Biochemist: The target is a DUF6894 domain-containing protein from Bradyrhizobium.

Target sequence: MARYYFDLRDGAELFRDEEGVELPTVRAAEVEAVRALGGLVRDVEPAAEGRDMIIDVRNDDGPVSQVSLVFAINRHGSHS

Starting antibody Fv: VH: QVQLQESGPGLVKPSQTLSLTCSFSGFKLSSETIRVGWIRQPSGKGLEWLAYILIFNLKAYNPSLKSRLTISKDTSKNQVSLKITSVTAADTAVYFCARRRRFHFLYWGQGTLVTVSS VL: DIQMTQSTSSLSASVGDRVTITCRASQRIDKYLAWYQQKPGKAVKLLIYYADRLGSGVPSRFSGSGSGTDYTLTISSLQQEDFATYFCQQAENSPITFGQGTKLEIK

Predicted complex (target, then binder):
Amino acid sequence: MARYYFDLRDGAELFRDEEGVELPTVRAAEVEAVRALGGLVRDVEPAAEGRDMIIDVRNDDGPVSQVSLVFAINRHGSHS
Amino acid sequence: QVQLQESGPGLVKPSQTLSLTCSFSGFKLSSETIRVGWIRQPSGKGLEWLAYILIFNLKAYNPSLKSRLTISKDTSKNQVSLKITSVTAADTAVYFCARRRRFHFLYWGQGTLVTVSS
Amino acid sequence: DIQMTQSTSSLSASVGDRVTITCRASQRIDKYLAWYQQKPGKAVKLLIYYADRLGSGVPSRFSGSGSGTDYTLTISSLQQEDFATYFCQQAENSPITFGQGTKLEIK
Repeated sequence: MARYYFDLRDGAELFRDEEGVELPTVRAAEVEAVRALGGLVRDVEPAAEGRDMIIDVRNDDGPVSQVSLVFAINRHGSHS
Repeated sequence: QVQLQESGPGLVKPSQTLSLTCSFSGFKLSSETIRVGWIRQPSGKGLEWLAYILIFNLKAYNPSLKSRLTISKDTSKNQVSLKITSVTAADTAVYFCARRRRFHFLYWGQGTLVTVSS
Repeated sequence: DIQMTQSTSSLSASVGDRVTITCRASQRIDKYLAWYQQKPGKAVKLLIYYADRLGSGVPSRFSGSGSGTDYTLTISSLQQEDFATYFCQQAENSPITFGQGTKLEIK
């Protein structure tokens, strides 16, 4: 068990985790970060442009992992 | 139907800690997508964002007030709480809780008036 | 911080009128703008998000428009229940900020 901290960057917004969560492994923390990003994306923003979301995972010794979700819409047939 | 309801003390003396609770019906805080925040409105003034709480107890605070704010959630009671320490008359306002989407506030409570007075 | 300015603090109109309320941002906000309706003692209601998208259950007489720094809320045919304060909110940058509100009074 170790304490992991999840800092979220959601476009221009930064959310610094000052409290953390006790989790058994680094992999458990990474899985939770992926799950959190998936949940946050499900908010209905049909016109939302592809702003990235990033979770920086830290423990008491410093940075551990970064989990990124990158939005890209590639429109083919270029006839606007 | 989704409802949010603020509960607060009504009157608080200067230098004390103001405690607020937001209770929810129609959804559960244990849901992974819930983002809840607090906003206040002093009389005759604009709205001011205070704090959010998200998944993992991930928290954000308005930087101008950060040292005095604490947000927490209790999923067993389906509640989110806000504390403001060392209150002054400038903290007199209507306090709202709201469920936030990524870029807007989807559902709001009715607000609760808190007056800071001797 | 991005300042949101609603130049009109109070507006009077009659039932049936077309009403516009304006909001200006101190810098570009790329349509990350919402409009809200506030009535005393009632929950604040989302009207418009992403500048021009109608919120769930919001009557079609409400519409939003704008881009860059200049945004408007339009009520195409004012109803008695539309007496309220209306305010805008940006989410382009942190902190999220609100306009000071425009009170709509019905004659």

Structural biologist: Every structure here is predicted, and every verdict on binding is computed from those structures rather than measured.

Biochemist: Numbering sequentially along each chain, with H: and L: marking the heavy and light chains and target residues unprefixed, what does leucine in place of H:Arg35 do?

Structural biologist: It is predicted to be harmless, but no improvement. The arginine forms a salt bridge with Asp10, whereas leucine only grazes Leu40, so that bridge appears dispensable. The starting sequence remains the parent, the best design so far and the one each new design is made from.

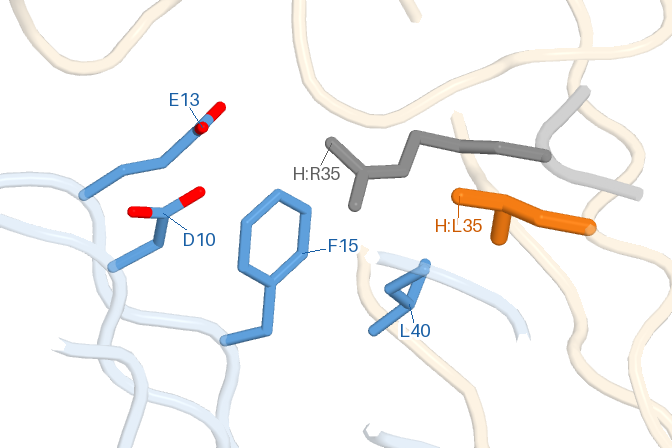
Leucine in place of H:Arg35 near Asp10 and Leu40, with the old side chain gray, the new one orange and target residues blue. Dashes in these pictures mark polar contacts in a single prediction; the text goes by what most predictions agree on, which may be fewer bonds.

Biochemist: What about methionine in place of H:Tyr52, together with tyrosine in place of H:Arg102?

Structural biologist: That design scores below the parent. H:Tyr52 normally rests against Phe15, while H:Arg102 pairs with Asp10, touches Met53 and hydrogen-bonds to the backbone of Arg51. The mutant cannot be placed reliably on the target, so its contacts are unknown, and neither mutation can be blamed alone.

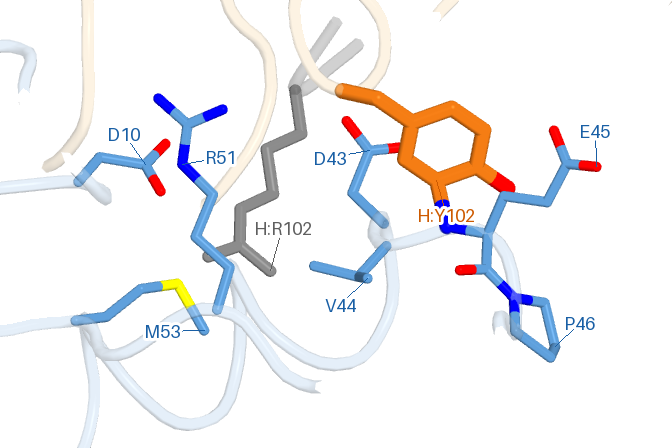
Tyrosine in place of H:Arg102, with target residues including Asp10, Arg51 and Met53.

Biochemist: And isoleucine in place of L:Tyr50?

Structural biologist: Predicted binding is essentially unchanged, and the parent stays. In this CDR-L2 position tyrosine just brushes Ala47 and isoleucine just brushes Glu49. H:Ile55 also loses its packing against Ala36, without evident cost.

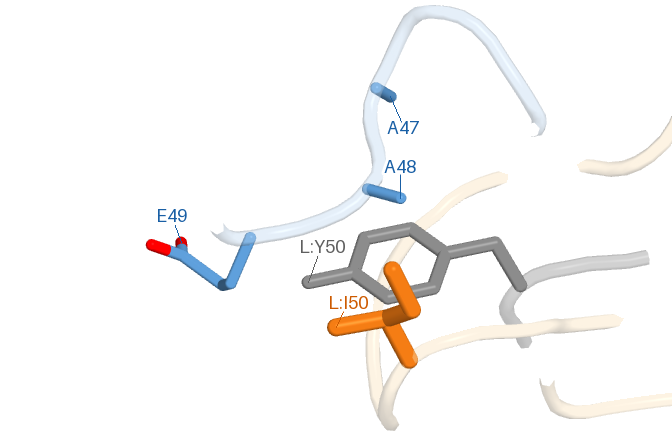
Isoleucine in place of L:Tyr50, with the target's Ala47, Ala48 and Glu49.

Biochemist: How does glutamine in place of H:Glu32 fare?

Structural biologist: It scores level with the parent and is not kept. The glutamate, in CDR-H1, forms a salt bridge with the target's Arg35, while neutral glutamine finds no lasting partner. The pair may contribute little, as is common when water competes for the charges.

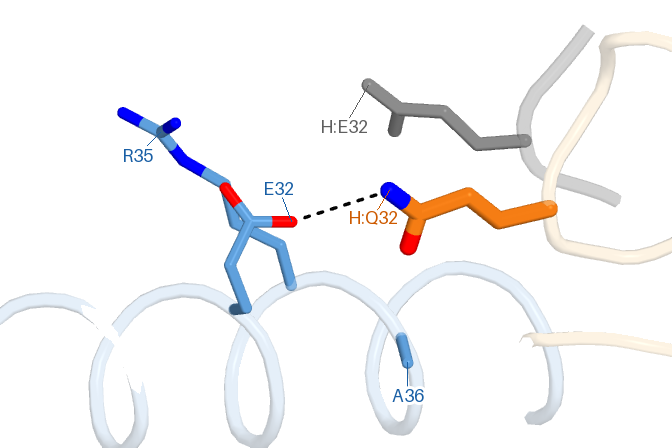
Glutamine in place of H:Glu32, with the target's Glu32, Arg35 and Ala36.

Biochemist: What happens with aspartate in place of H:Ser31?

Structural biologist: It is predicted to strengthen binding, and this design becomes the parent. Neither residue holds a steady contact with the target here. Elsewhere, L:Tyr32 gains a hydrogen bond to the backbone of Glu49, and H:Tyr52 loses its packing against Phe15. These contacts do not clearly explain the gain.

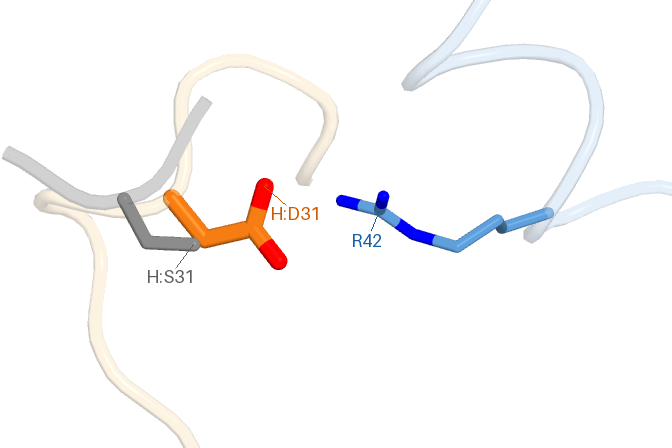
Aspartate in place of H:Ser31, with the target's Arg42.

Biochemist: How about asparagine in place of H:Phe56, glutamine in place of H:Arg101 and tryptophan in place of L:Glu92?

Structural biologist: Together they are predicted to weaken binding. H:Phe56 lies against Phe6, Glu32 and Ala36, but asparagine scarcely reaches Glu32. Glutamine still touches Asp43 but lacks the arginine's salt bridge, and tryptophan gives up both a salt bridge and a backbone hydrogen bond to Arg51. Any of these losses could matter.

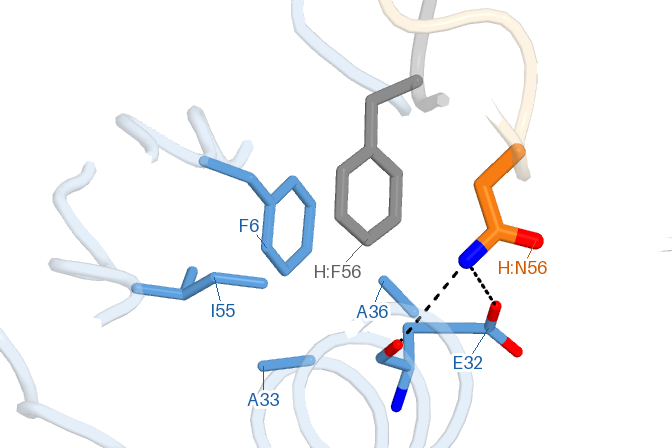
Asparagine in place of H:Phe56, with target residues including Phe6, Glu32 and Ala36.

Biochemist: And arginine in place of H:Phe56, on its own?

Structural biologist: That is predicted to be harmless, though the parent keeps phenylalanine. Arginine trades the ring's packing for a salt bridge with Glu32, while approaching the like charge of the target's Arg35. The gains and losses may roughly cancel.

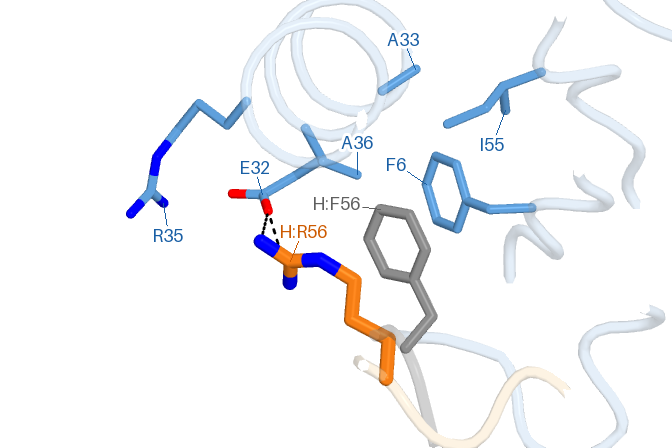
Arginine in place of H:Phe56, with target residues including Phe6, Glu32 and Arg35.

Biochemist: What about glycine in place of H:Phe56?

Structural biologist: This design is expected to be a weaker binder. Only a faint contact with Glu32 survives, H:Asn57 loses its hydrogen bond to Glu19, and H:Arg35 switches from Asp10 to Asp43. Since phenylalanine and arginine both serve, I infer that this CDR-H2 position needs a side chain large enough to engage the target's helix.

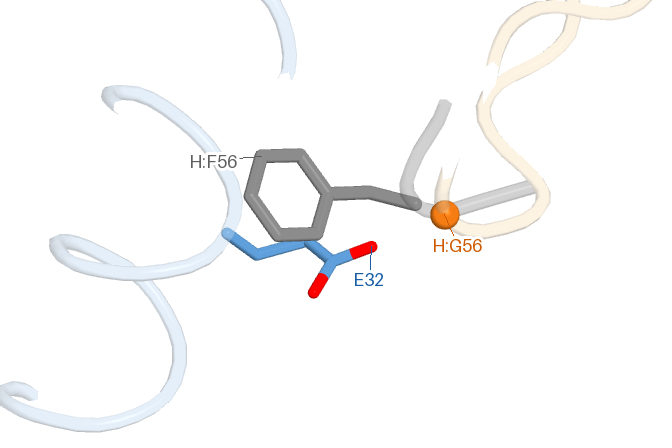
Glycine in place of H:Phe56 near the target's Glu32, with the old binder laid onto the new pose.

Biochemist: What does lysine in place of L:Tyr50 do?

Structural biologist: It scores about the same as the parent and is not carried forward. Tyrosine, which in this parent sits against Ala48, gives way to a lysine paired with Glu49. With aromatic, aliphatic and charged residues faring alike, the position looks permissive.

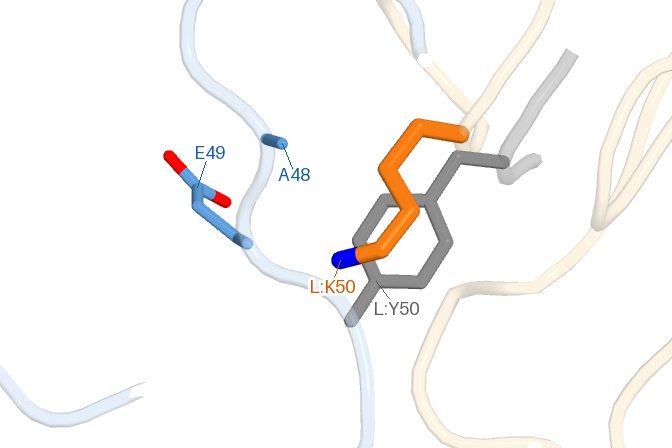
Lysine in place of L:Tyr50, with the target's Ala48 and Glu49.

Biochemist: How about tyrosine in place of H:Glu32, valine in place of H:Ile55 and lysine in place of H:Arg102?

Structural biologist: The combination is predicted to be helpful, and all three pass into the new parent. Where the glutamate has no stable contact, tyrosine hydrogen-bonds to the target's Glu32 and lies against its Arg35 and Ala36. Valine preserves isoleucine's contact with Ala36. Lysine keeps the Asp10 salt bridge and adds one with Glu13, though it loses Met53 and the Arg51 backbone and sits near Arg51's positive charge. The tyrosine is a plausible contributor, but this design cannot separate the three.

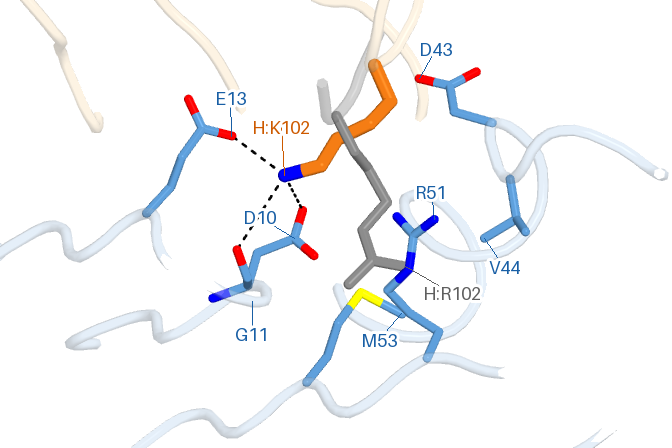
Lysine in place of H:Arg102, with target residues including Asp10, Glu13 and Arg51.

Biochemist: And tryptophan in place of H:Tyr52, threonine in place of H:Arg101 and tyrosine in place of H:Lys102?

Structural biologist: That set is predicted to be harmful. Tryptophan stays against Phe15 but lacks the hydrogen bond to Glu13. Threonine loses the salt bridge to Asp43, and tyrosine exchanges those to Asp10 and Glu13 for packing along Asp43, Val44 and Glu45. Stripping positive charge from CDR-H3 probably suits this acidic surface poorly, although the tryptophan may share the blame.

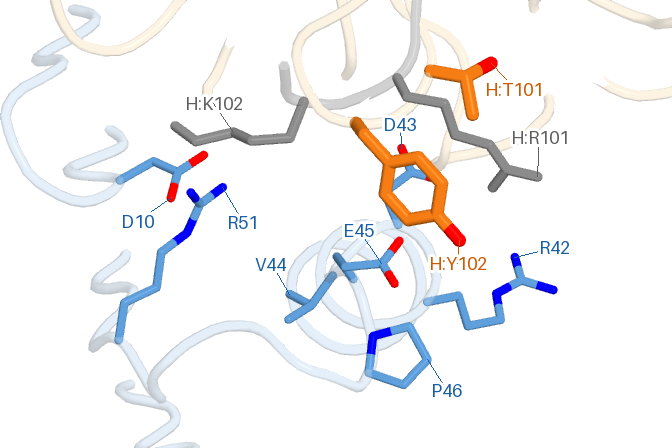
Tyrosine in place of H:Lys102 and threonine in place of H:Arg101, with target residues including Asp10, Asp43 and Glu45.

Biochemist: What comes of lysine in place of H:Leu58, arginine in place of H:His104 and tyrosine in place of L:Arg53?

Structural biologist: The design scores far below the parent. In the parent, H:Leu58 nestles against Leu8, Phe15 and Asp17, H:His104 hydrogen-bonds to Glu45, and L:Arg53 skims Pro46 and Ala47. No trustworthy arrangement emerges for the mutant complex. A charge beside Leu8 and Phe15 could be costly, but that is conjecture.

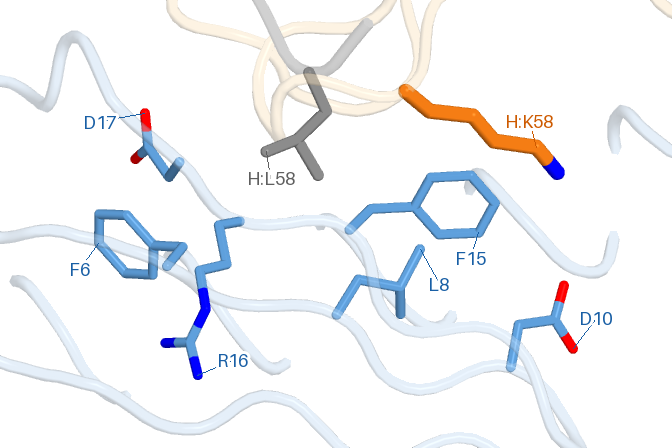
Lysine in place of H:Leu58, with target residues including Leu8, Phe15 and Asp17.

Biochemist: What about arginine in place of H:Tyr52?

Structural biologist: It is predicted to weaken binding. Tyrosine packs against Phe15 and hydrogen-bonds to Glu13, whereas arginine makes only glancing contact with Phe15. The binder also shifts, and H:Tyr32 loses its hydrogen bond and its hold on the target's Arg35 and Ala36. H:Tyr52 may therefore help seat the antibody.

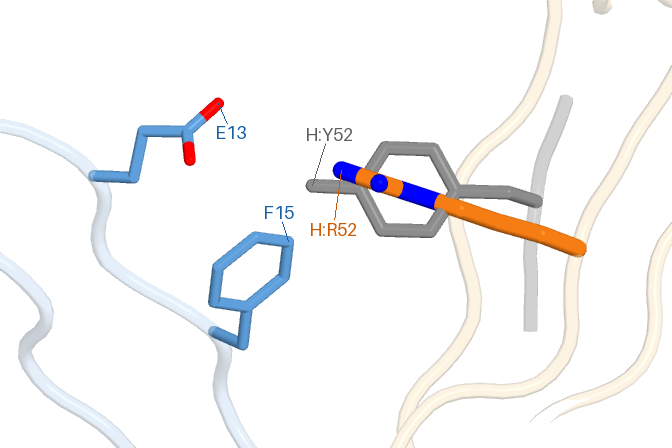
Arginine in place of H:Tyr52, with the target's Glu13 and Phe15.

Biochemist: And glycine in place of H:Leu54, phenylalanine in place of H:Leu58 and tyrosine in place of L:Arg53?

Structural biologist: A weaker binder is expected. Glycine loses leucine's contact with Phe15, and the new phenylalanine keeps Phe15 but not Leu8 or Asp17. Tyrosine settles against Pro46, which arginine only skims, and the binder shifts. Thinner hydrophobic packing by CDR-H2 is a likely cause, though no mutation is isolated.

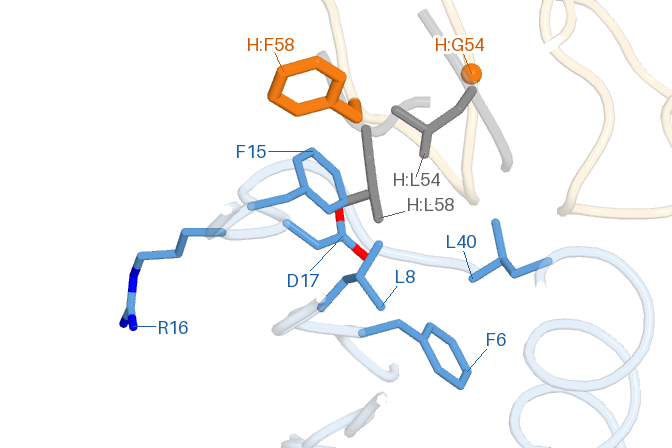
Phenylalanine in place of H:Leu58 and glycine in place of H:Leu54, with target residues including Leu8, Phe15 and Asp17.

Biochemist: How about serine in place of H:Thr33 with phenylalanine in place of H:Leu54?

Structural biologist: This design scores far above the parent and replaces it. Leucine reaches only Phe15, but phenylalanine spans Leu8, Phe15 and Leu40, and neighbouring H:Val55 now meets Leu40 too. Serine retains threonine's contact with Gly39 but not Arg42. The gain comes even though H:Tyr52 and H:Lys102 lose their polar links to Glu13. Fuller coverage of the hydrophobic patch probably helps, but the credit belongs to the pair.

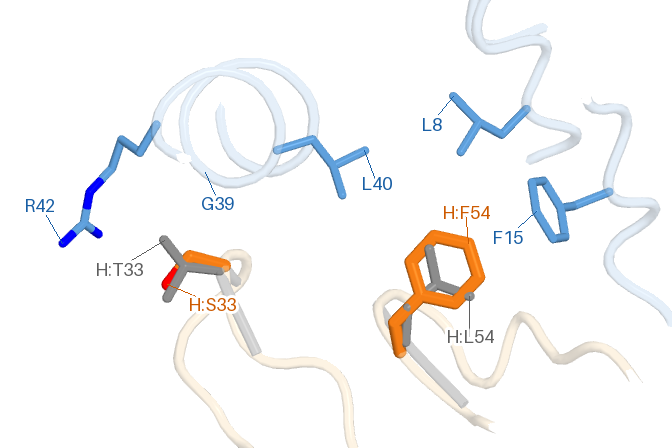
Phenylalanine in place of H:Leu54 and serine in place of H:Thr33, with target residues including Leu8, Phe15, Gly39 and Leu40.

Biochemist: What about tyrosine in place of H:Ser33 with serine in place of L:Arg53?

Structural biologist: The pair is predicted to be harmful. Tyrosine keeps Gly39 and adds Asp43, while the light-chain position stays marginal with either residue. H:Asp31 loses the salt bridge it makes with Arg42 in this parent, yet CDR-H3 gains contacts with Asp43 and Glu45, so the contacts offer no clear explanation.

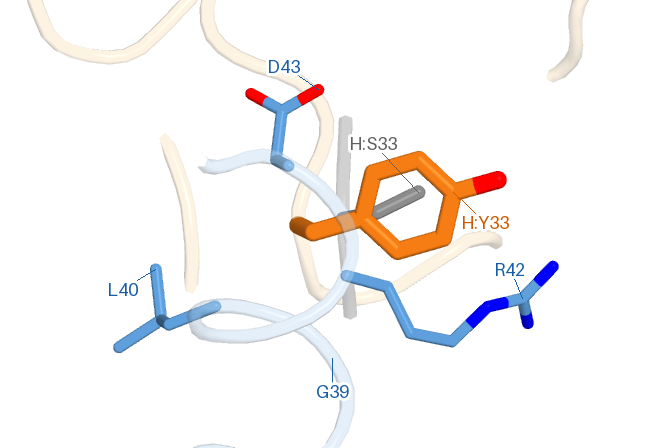
Tyrosine in place of H:Ser33, with target residues including Gly39, Arg42 and Asp43.

Biochemist: And methionine in place of H:Tyr32?

Structural biologist: It scores below the parent. Methionine still touches Ala36, but loses the hydrogen bond to the target's Glu32 and the packing against its Arg35. As a lone mutation, this suggests that tyrosine's combination of ring and hydroxyl suits the helix better than a flexible nonpolar chain.

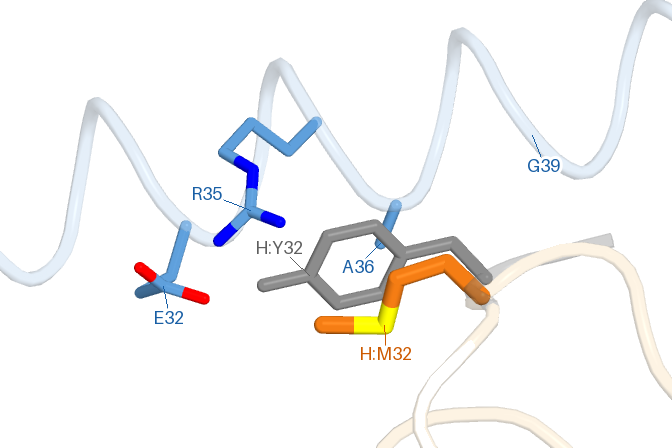
Methionine in place of H:Tyr32, with target residues including Glu32, Arg35 and Ala36.

Biochemist: Which design is best overall?

Structural biologist: The one carrying H:Asp31, H:Tyr32, H:Ser33, H:Phe54, H:Val55 and H:Lys102, with the light chain unchanged. It is expected to be a far stronger binder than the starting antibody.

Its sequence: VH: QVQLQESGPGLVKPSQTLSLTCSFSGFKLSDYSIRVGWIRQPSGKGLEWLAYIFVFNLKAYNPSLKSRLTISKDTSKNQVSLKITSVTAADTAVYFCARRRKFHFLYWGQGTLVTVSS VL: DIQMTQSTSSLSASVGDRVTITCRASQRIDKYLAWYQQKPGKAVKLLIYYADRLGSGVPSRFSGSGSGTDYTLTISSLQQEDFATYFCQQAENSPITFGQGTKLEIK

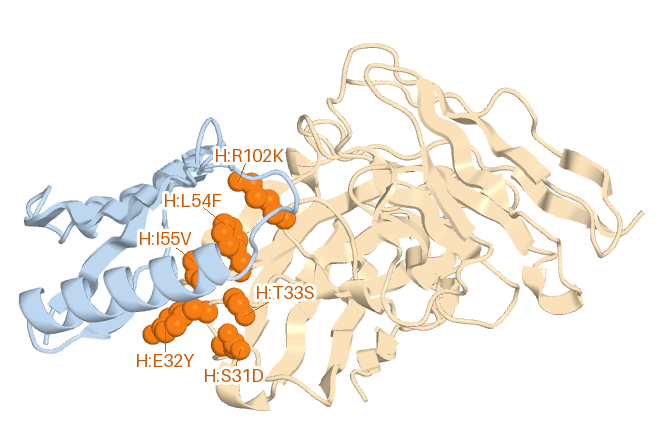
The whole final complex, with the target pale blue, the binder pale orange and side chains that differ from the start as orange spheres.

Biochemist: So what does this target want from a binder?

Structural biologist: The predictions favor a hydrophobic CDR-H2 covering Leu8, Phe15 and Leu40, with aromatic H:Tyr52 and H:Phe54 alongside aliphatic H:Val55 and H:Leu58. Along the target's helix they favor a large side chain at H:56, either phenylalanine or arginine, and a tyrosine at H:32 that both packs and hydrogen-bonds. H:Asp31 is favored too, and pairs with Arg42 in the best design. Less certainly, since the evidence comes from combined mutations, they favor a small residue at H:33 facing Gly39, and positive residues at H:101 and H:102 facing Asp43 and Asp10.

They argue against glycine at H:56, arginine at H:52 and methionine at H:32, and against combinations that disrupt the packing at H:54 and H:58 or remove positive charge from CDR-H3. L:50 tolerates varied chemistry, and an individual salt bridge can often come or go with little predicted effect.